A nanobody against a methylated-DNA methyltransferase

The target was methylated-DNA--[protein]-cysteine S-methyltransferase from Eubacteriales.

Target sequence: MSFSDKKTASFADFQPAPLVWTFTTPNGWVGAARSEVGLMALTLPQPSLEECNCNLTWLGINNEFPVVPPEPGHVLYGLDQALNRYFSGEMVKLDFPVDWSVFTPFQQRVLQVVQGIRYGVLLSYGQVAALAGYPRAARAVGGALGANRILLVIPCHRVIRGDGTLGGFGCGLAWKESLLTIEGLHPGSNGRYTFA

Starting nanobody, numbered sequentially along the chain: EVQLLESGGGEVQPGGSLRLSCAASGFTVSIAVMSWYRQAPGKQREWVSTIRAGGLTDYAESVKGRFTISRDNAKNTLYLQMSSLRAEDTAVYYCARLPFGLDPSGEYGPIRVWGQGTLVTVKP

The predicted pose of the binder on its target:
Amino acid sequence: MSFSDKKTASFADFQPAPLVWTFTTPNGWVGAARSEVGLMALTLPQPSLEECNCNLTWLGINNEFPVVPPEPGHVLYGLDQALNRYFSGEMVKLDFPVDWSVFTPFQQRVLQVVQGIRYGVLLSYGQVAALAGYPRAARAVGGALGANRILLVIPCHRVIRGDGTLGGFGCGLAWKESLLTIEGLHPGSNGRYTFA
Amino acid sequence: EVQLLESGGGEVQPGGSLRLSCAASGFTVSIAVMSWYRQAPGKQREWVSTIRAGGLTDYAESVKGRFTISRDNAKNTLYLQMSSLRAEDTAVYYCARLPFGLDPSGEYGPIRVWGQGTLVTVKP
């Protein structure tokens, strides 16, 4: 089955239309989309421009949207430099504006809690649920995390199962493990992460 | 093209020492997050140690105080100095550049961001 039905959100109703751009990092191609408010999508680094564009499509960004990189002075201009520092292992705050209108109200509450998880810190799905005001909705929190299309800036990789196992990640568990390792988070000898 | 070549493995007595090397090409080690992993027979690959830009290092609890990760930026080479070796350290050791592969079976999988490994055998 195509992943388009699971992850595709329609941006057809947005006015003005989203603006898209790609950039290179030493780790590969990153794709992003923005509105006048902020980020609407951000991919992980991909090995080719073609794969990067496939990932943008998977996040709901199609090839008909205008390709307009941010100009110097724009709040998103330094995103590429920040990601390069992040992927070198530097502790970087990815404090870039987000267009929350791309998410349902429940998703917004969950993902805003997740946005507050600091570099090198883990929360469980249950902890996120409680902080979002839905203490018995850990499974629904997992669904909201799966809807995150603004990777890294909304750090859903920092949310794991309460038993210290990784749980899920839309881009695959190898990516989740890599991101946690970059942030200095490692499983113990039993293969489980610990909460600070 | 990214390439990693591990070397320095061998057979050693308990309590002995070895230094593993990982020669890197196609990227700059000093600005990358570099790790060592190991895989013992019949076990899953496990994380051993990481060095990040700026020289910050992390170690698995099982190797803390015995292993030291380092790099030589002029040689673009990562090292793992192992001491006080024990039988349970017997494994194939791999160096890795992070983040590693989107597709573990594909072109960007373990081979592109992993070396072929070097065997360390600690005699019983």
């Amino acid at each position: 089955m195509s992943f388009s039905d699971k992850k595709t959100a329609s941006f057809a109703d947005f006015q003005p239309a989203p603006l898209v751009w790609t950039f290179t990092t030493p780790n590969g191609w990153v794709g992003a989309a923005r509105s006048e408010v902020g980020l609407m999508a951000l991919t992980l680094p991909q090995p080719s421009l073609e794969e990067c564009n496939c990932n943008l499509t998977w996040l709901g960004i199609n090839n008909e949207f205008p390709v307009v990189p941010p100009e110097p002075g724009h709040v998103l201009y330094g995103l590429d430099q920040a990601l390069n520092r992040y992927f070198s292992g530097e502790m970087v705050k990815l404090d870039f504006p987000v267009d929350w209108s791309v998410f349902t109200p429940f998703q917004q509450r969950v993902l805003q809690v997740v946005q507050g998880i600091r570099y090198g810190v883990l929360l469980s799905y249950g902890q996120v649920a409680a902080l979002a005001g839905y203490p018995r909705a850990a499974r629904a929190v997992g669904g909201a995390l799966g809807a995150n299309r603004i990777l890294l800036v909304i750090p859903c990789h920092r949310v794991i199962r309460g038993d210290g196992t990784l749980g899920g990640f839309g881009c695959g568990l190898a990516w989740k493990e890599s991101l946690l390792t970059i942030e200095g988070l490692h499983p113990g000898s039993n293969g489980r992460y610990t909460f600070a | 093209e990214v390439q990693l070549l591990e070397s320095g493995g061998g057979e050693v007595q308990p309590g002995g020492s070895l230094r593993l090397s990982c020669a890197a090409s196609g990227f700059t080690v000093s600005i990358a997050v570099m790790s060592w992993y190991r895989q013992a027979p019949g076990k899953q690959r496990e994380w051993v140690s990481t060095i990040r830009a700026g020289g910050l290092t992390d170690y698995a609890e099982s190797v803390k105080g015995r292993f030291t990760i380092s790099r030589d930026n002029a040689k673009n080479t990562l090292y793992l100095q192992m001491s006080s070796l024990r039988a349970e350290d017997t494994a194939v050791y791999y160096c890795a550049r992070l983040p590693f592969g989107l597709d573990p079976s594909g072109e960007y999988g373990p081979i592109r961001v992993w070396g072929q490994g070097t065997l360390v055998t600690v005699k019983p």

Every structure and binding outcome here was predicted by computation, not measured.

The first step combined I31S in CDR1 with R52L in CDR2. The binder's Ile31 had grazed target Ser88, while its Arg52 lay against target Gly89 and hydrogen-bonded to the backbone of Ile182. With these swaps, the binder was predicted to grip the target far worse. No reliable pose emerged, and the starting design remained the reference, the best so far. Leucine could not supply arginine's hydrogen bond, a plausible cost, though neither swap was tested alone.

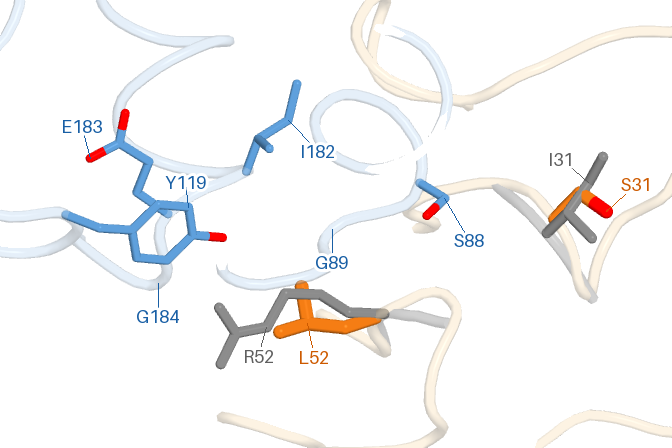
R52L and I31S overlaid on the earlier pose, with old side chains gray, new ones orange and target residues, including Ser88, Gly89 and Ile182, blue. Dashes in these pictures mark polar contacts in a single prediction; some don't hold up in repeat predictions, and the text doesn't count them.

Next, P99H replaced a CDR3 proline that rested on target Asn27, Phe87, Trp175 and Ile182. Predicted binding went up, and the variant became the reference. His99 made no lasting contact, but the pose shifted. Binder Arg52 gained hydrogen bonds to target Tyr119 and the Gly89 backbone, and binder Leu98 met target Ser178, while the binder's Val33, Asp58 and Arg97 each lost a contact. The benefit probably came from this reseating.

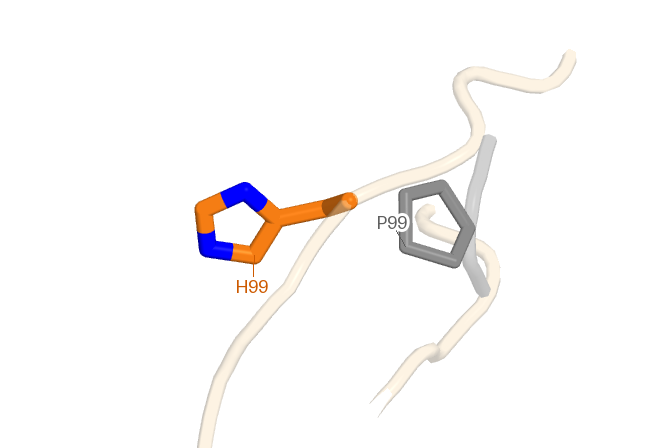
P99H, with the old binder laid onto the new pose.

The swap A53G removed a CDR2 methyl group. The alanine had pressed against target Ser88 and Glu90 and shared a backbone-to-backbone hydrogen bond with Ser88. This variant was expected to bind far more tightly than the reference, and replaced it. Glycine kept the hydrogen bond and shed the packing, which suggested that the methyl had crowded a close approach of the two backbones.

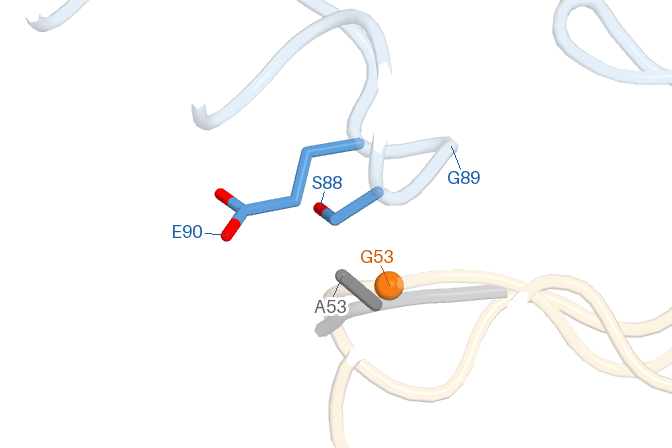
A53G beside target Ser88, Gly89 and Glu90.

In CDR3, L98Q changed a leucine lying on Ser178, Thr181 and Ile182 of a target helix. The modelled binder fell far short of the reference. Glutamine touched and hydrogen-bonded to Ser178 but left the other two, and binder Arg112 lost its bond to Thr181. A new polar contact apparently could not repay the loss of nonpolar cover on the helix.

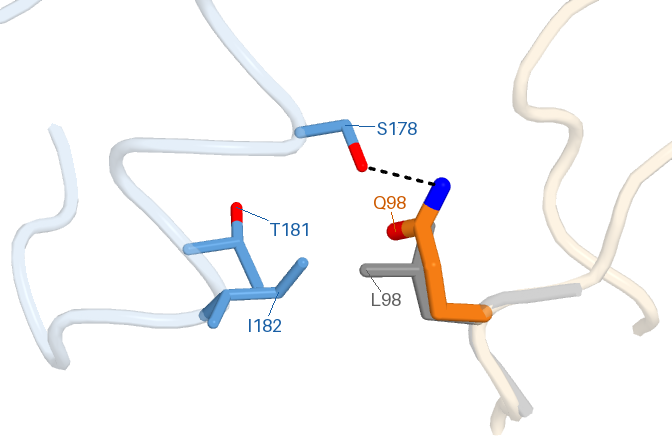
L98Q beside target Ser178, Thr181 and Ile182.

G53H put a ring on the CDR2 glycine whose backbone bonded to target Ser88. In brief, the prediction was much worse. Histidine preserved the bond and added packing against target Ser88, Gly89 and Glu90. As with alanine, more contact accompanied a poorer result, consistent with too little room for a side chain.

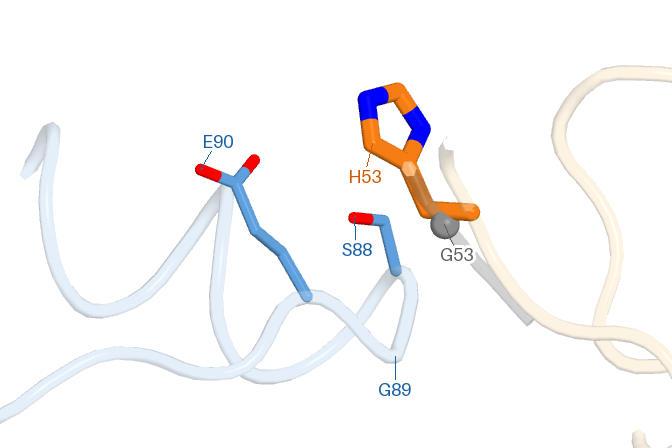
G53H beside target Ser88, Gly89 and Glu90.

V33T altered a CDR1 valine in light contact with target Phe87, Ser88, Gly89, Thr181 and Ile182. Of the two designs, the better predicted binder was the reference, by far. Threonine brushed only Thr181. The binder's Arg52 and Gly54 found new hydrogen bonds, but Arg52 lost its bond to target Gly89, and binder Phe100 left target Phe87. Since valine and threonine are similar in size, the added polarity probably unsettled the fit.

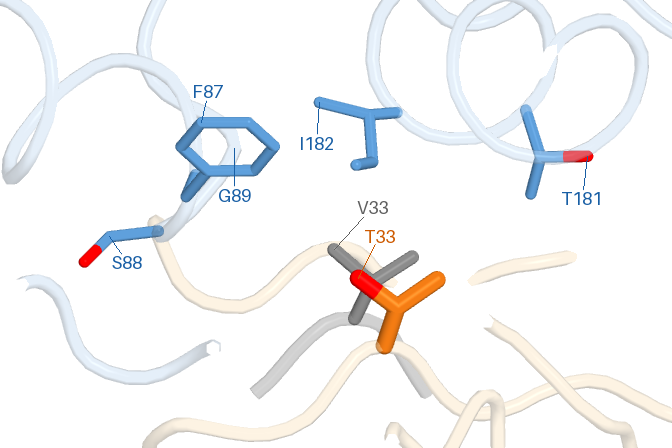
V33T among target Phe87, Ser88, Gly89, Thr181 and Ile182.

The next step, T50S, trimmed a CDR2 threonine that just reached target His186. With it, the binder's computed grip was about the same, and the reference was retained. Serine made the same glancing contact, so the methyl group seemed to matter little.

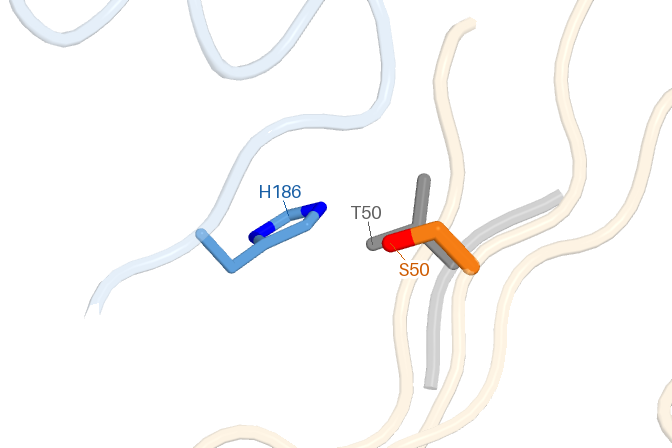
T50S beside target His186.

R52T and F100L came together. Binder Arg52 had touched target Gly89 and Gly184 and hydrogen-bonded to Tyr119 and the backbones of Gly89 and Ile182. In CDR3, Phe100 had covered target Asn27, Phe87, Trp175 and Ile182, the patch once held by binder Pro99. Predicted binding went sharply down, and no dependable pose was found. Losing a hydrogen-bond network, an aromatic anchor or both could have been responsible.

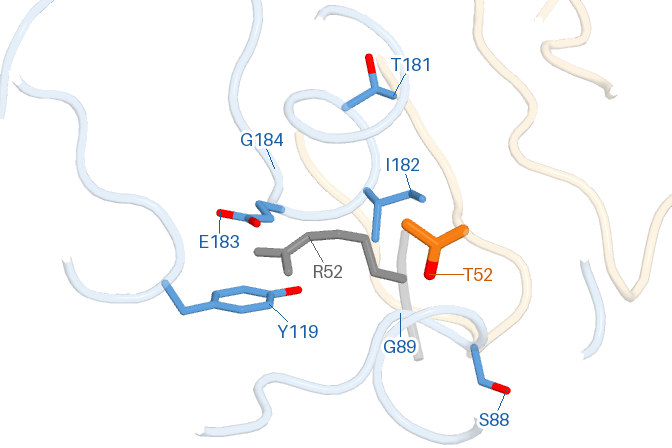
R52T near target Gly89, Tyr119, Ile182 and Gly184.

G54L and D58G changed two CDR2 residues, a glycine that skimmed target Glu90 and an aspartate set against target Gly184. The variant was expected to bind far less tightly than the reference. Leu54 settled on Glu90, Gly58 held no stable contact, and binder Arg52 lost its bond to the target's Ile182 backbone. Removing one glycine and adding another may have changed the loop's preferred shape, but the two effects could not be separated.

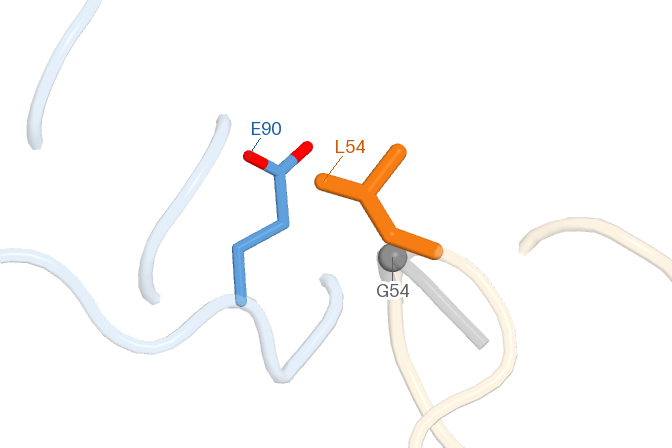
G54L beside target Glu90.

L56F enlarged a CDR2 leucine that lightly met target Gly89, Glu90 and Met91. In the prediction, this binder underperformed the reference. Phenylalanine lay against Met91, ordinarily an agreeable pairing, so the contacts did not explain the decline.

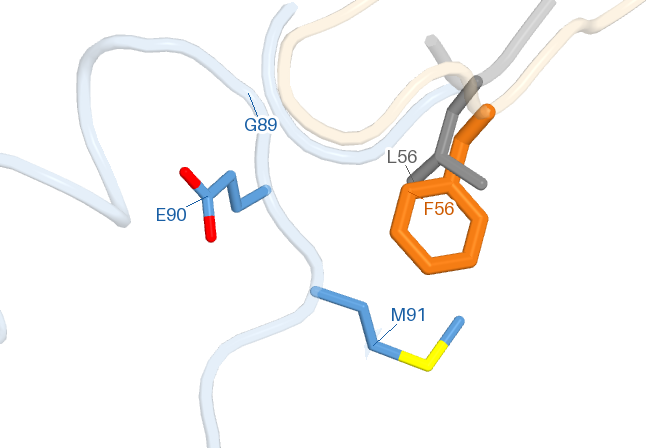
L56F beside target Gly89, Glu90 and Met91.

R112H replaced a CDR3 arginine that formed a salt bridge with target Glu177 and a hydrogen bond with Thr181. In a word, the forecast was worse. Histidine kept neither interaction, presumably because it was too short and, being mostly neutral, a poor partner for glutamate.

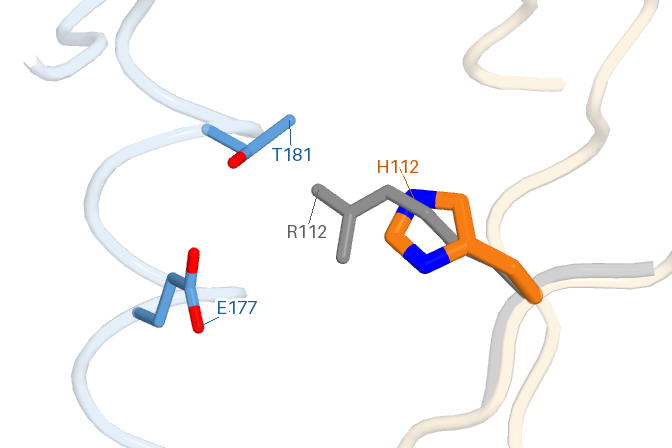
R112H beside target Glu177 and Thr181.

L98S returned to the CDR3 leucine covering target Ser178, Thr181 and Ile182. Between variant and reference, the prediction strongly favored the reference. Serine only grazed Thr181, and binder Arg112 again lost its bond to that residue. Two polar replacements of different lengths now pointed to a need for nonpolar bulk here.

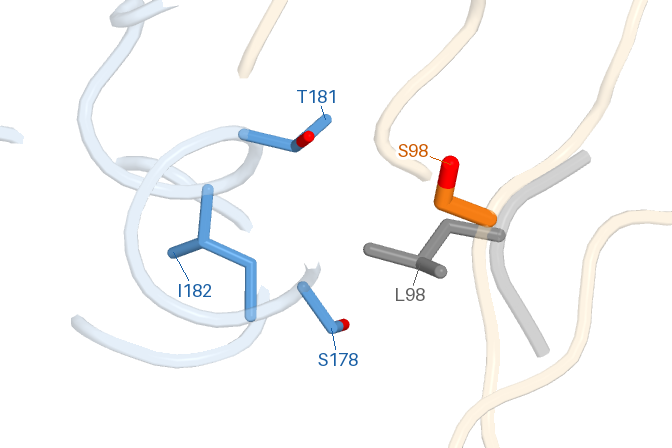
L98S beside target Ser178, Thr181 and Ile182.

Y108F took the hydroxyl from a CDR3 tyrosine that bonded to the backbone of target Asn27 and leaned on Gln46 and Pro47. With this swap, the binder was predicted to grip about as well as before, and tyrosine stayed. Phenylalanine lost the hydrogen bond but kept both packing contacts, suggesting that the ring mattered more than the hydroxyl.

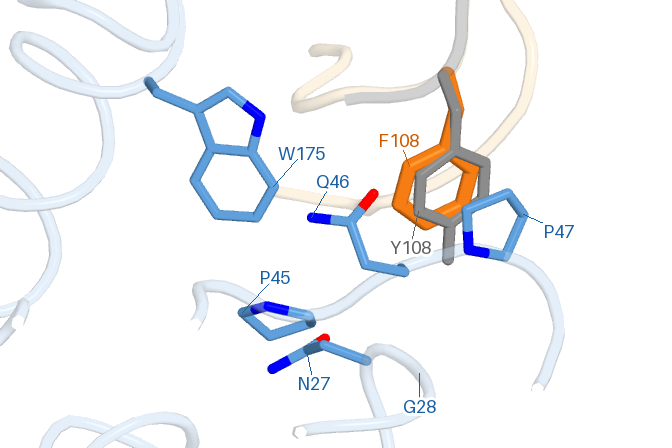
Y108F near target Asn27, Gln46 and Pro47.

Another step paired L56D in CDR2 with P110N in CDR3. The leucine had brushed target Gly89, Glu90 and Met91, and the proline had nestled against target Ala174, Trp175 and Ser178. Computed binding dropped steeply, with no trustworthy pose. A negative charge near Glu90 or the loss of proline's compact ring might each have contributed.

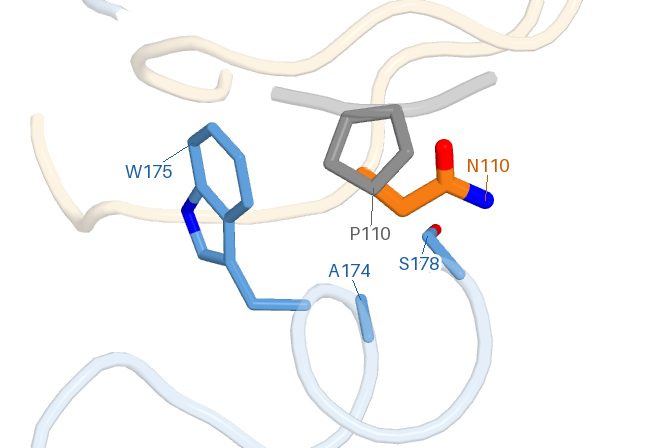
P110N beside target Ala174, Trp175 and Ser178.

D58Y changed only the CDR2 aspartate resting on target Gly184. The variant was expected to bind much less tightly than the reference. It could not be placed on the target with confidence, so the cause was uncertain. The ring may have been too bulky, or the lost carboxylate may have helped organize the loop.

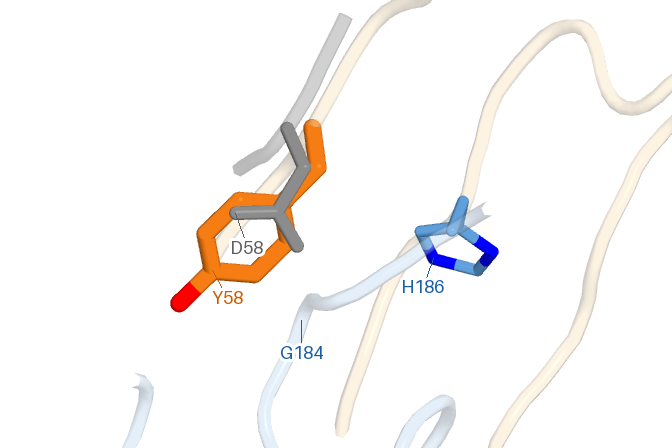
D58Y near target Gly184 and His186.

P110Y replaced the CDR3 proline on target Ala174, Trp175 and Ser178. The modelled binder trailed the reference by a wide margin. Tyrosine made extensive contact, hydrogen-bonding to target Asn27 and Ser178 and reaching Phe87 and Ile182. However, binder Phe100 moved off Phe87 toward target Pro45 and Gln46, and binder Tyr108 lost its hold on Asn27 and Gln46. The large ring seemed to win its contacts by displacing well-placed neighbors.

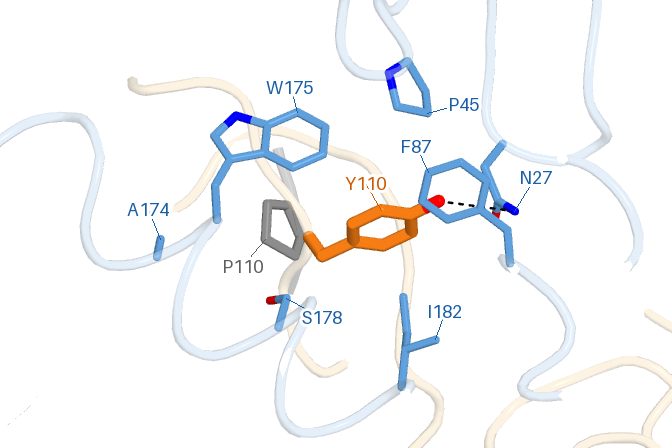
P110Y among target Asn27, Phe87, Trp175, Ser178 and Ile182.

L102Y and E107K changed two CDR3 residues with no persistent target contact. In a word, the prediction was better, and both swaps entered the reference. Tyr102 lay against target Pro47 and Lys107 just reached target Cys171 and Gly172, although binder Leu98 lost its packing on target Thr181. Aromatic rings often stack well on proline, a possible source of the gain, but the charge reversal could also have helped.

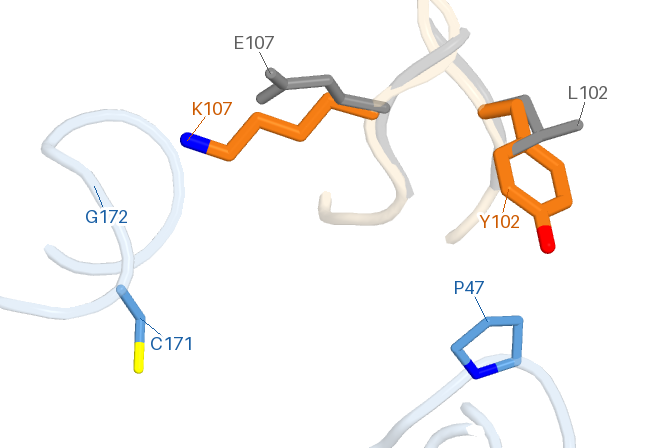
L102Y and E107K near target Pro47, Cys171 and Gly172.

R52I and D58N were made together in CDR2. The arginine had hydrogen-bonded to target Tyr119 and the Gly89 backbone, and both old residues had touched target Gly184. Of the two designs, the reference was by far the better predicted binder. The variant had no convincing pose. Isoleucine, like leucine and threonine, lacked arginine's long polar reach, a likely cost, though every swap at position 52 came with a second change.

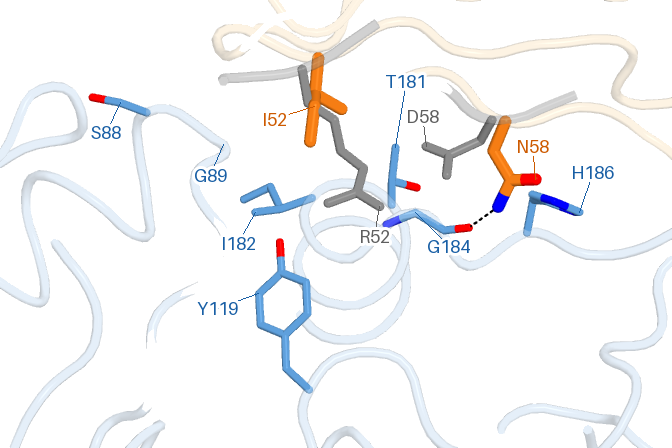
R52I and D58N near target Gly89, Tyr119, Gly184 and His186.

The best design overall carried P99H, A53G, L102Y and E107K. It had a confidently modelled interface and was predicted to bind far better than the start.

Final sequence: EVQLLESGGGEVQPGGSLRLSCAASGFTVSIAVMSWYRQAPGKQREWVSTIRGGGLTDYAESVKGRFTISRDNAKNTLYLQMSSLRAEDTAVYYCARLHFGYDPSGKYGPIRVWGQGTLVTVKP

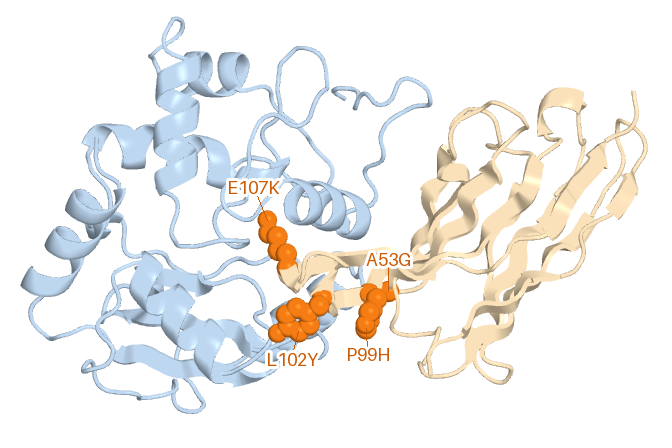
The final complex, with the target pale blue, the binder pale orange and the side chains that differ from the start as orange spheres.

The predictions favored a CDR3 that fitted nonpolar side chains against the target's helices: Leu98 on target Ser178 and Ile182, Phe100 on target Phe87, Trp175 and nearby Asn27, and a compact Pro110 on target Ala174, Trp175 and Ser178. Around these, they favored binder Arg112 opposite target Glu177, an aromatic ring at binder position 108 beside target Pro47, and the binder's Tyr102 and Lys107 as a pair. Histidine was preferred to proline at binder position 99, apparently for its effect on the pose.

In CDR2, they favored Gly53 for a close backbone bond to target Ser88, Asp58 against target Gly184 and, on less direct evidence, Arg52 bonding to target Gly89 and Tyr119. The binder's Trp47 and Thr50 met target His186 in the final model. Losing the Thr50 methyl or the Tyr108 hydroxyl made little predicted difference. The binder changes to avoid were polar residues at 33 and 98, a side chain at 53, histidine at 112, and large rings at 56, 58 and 110, even where they added contacts.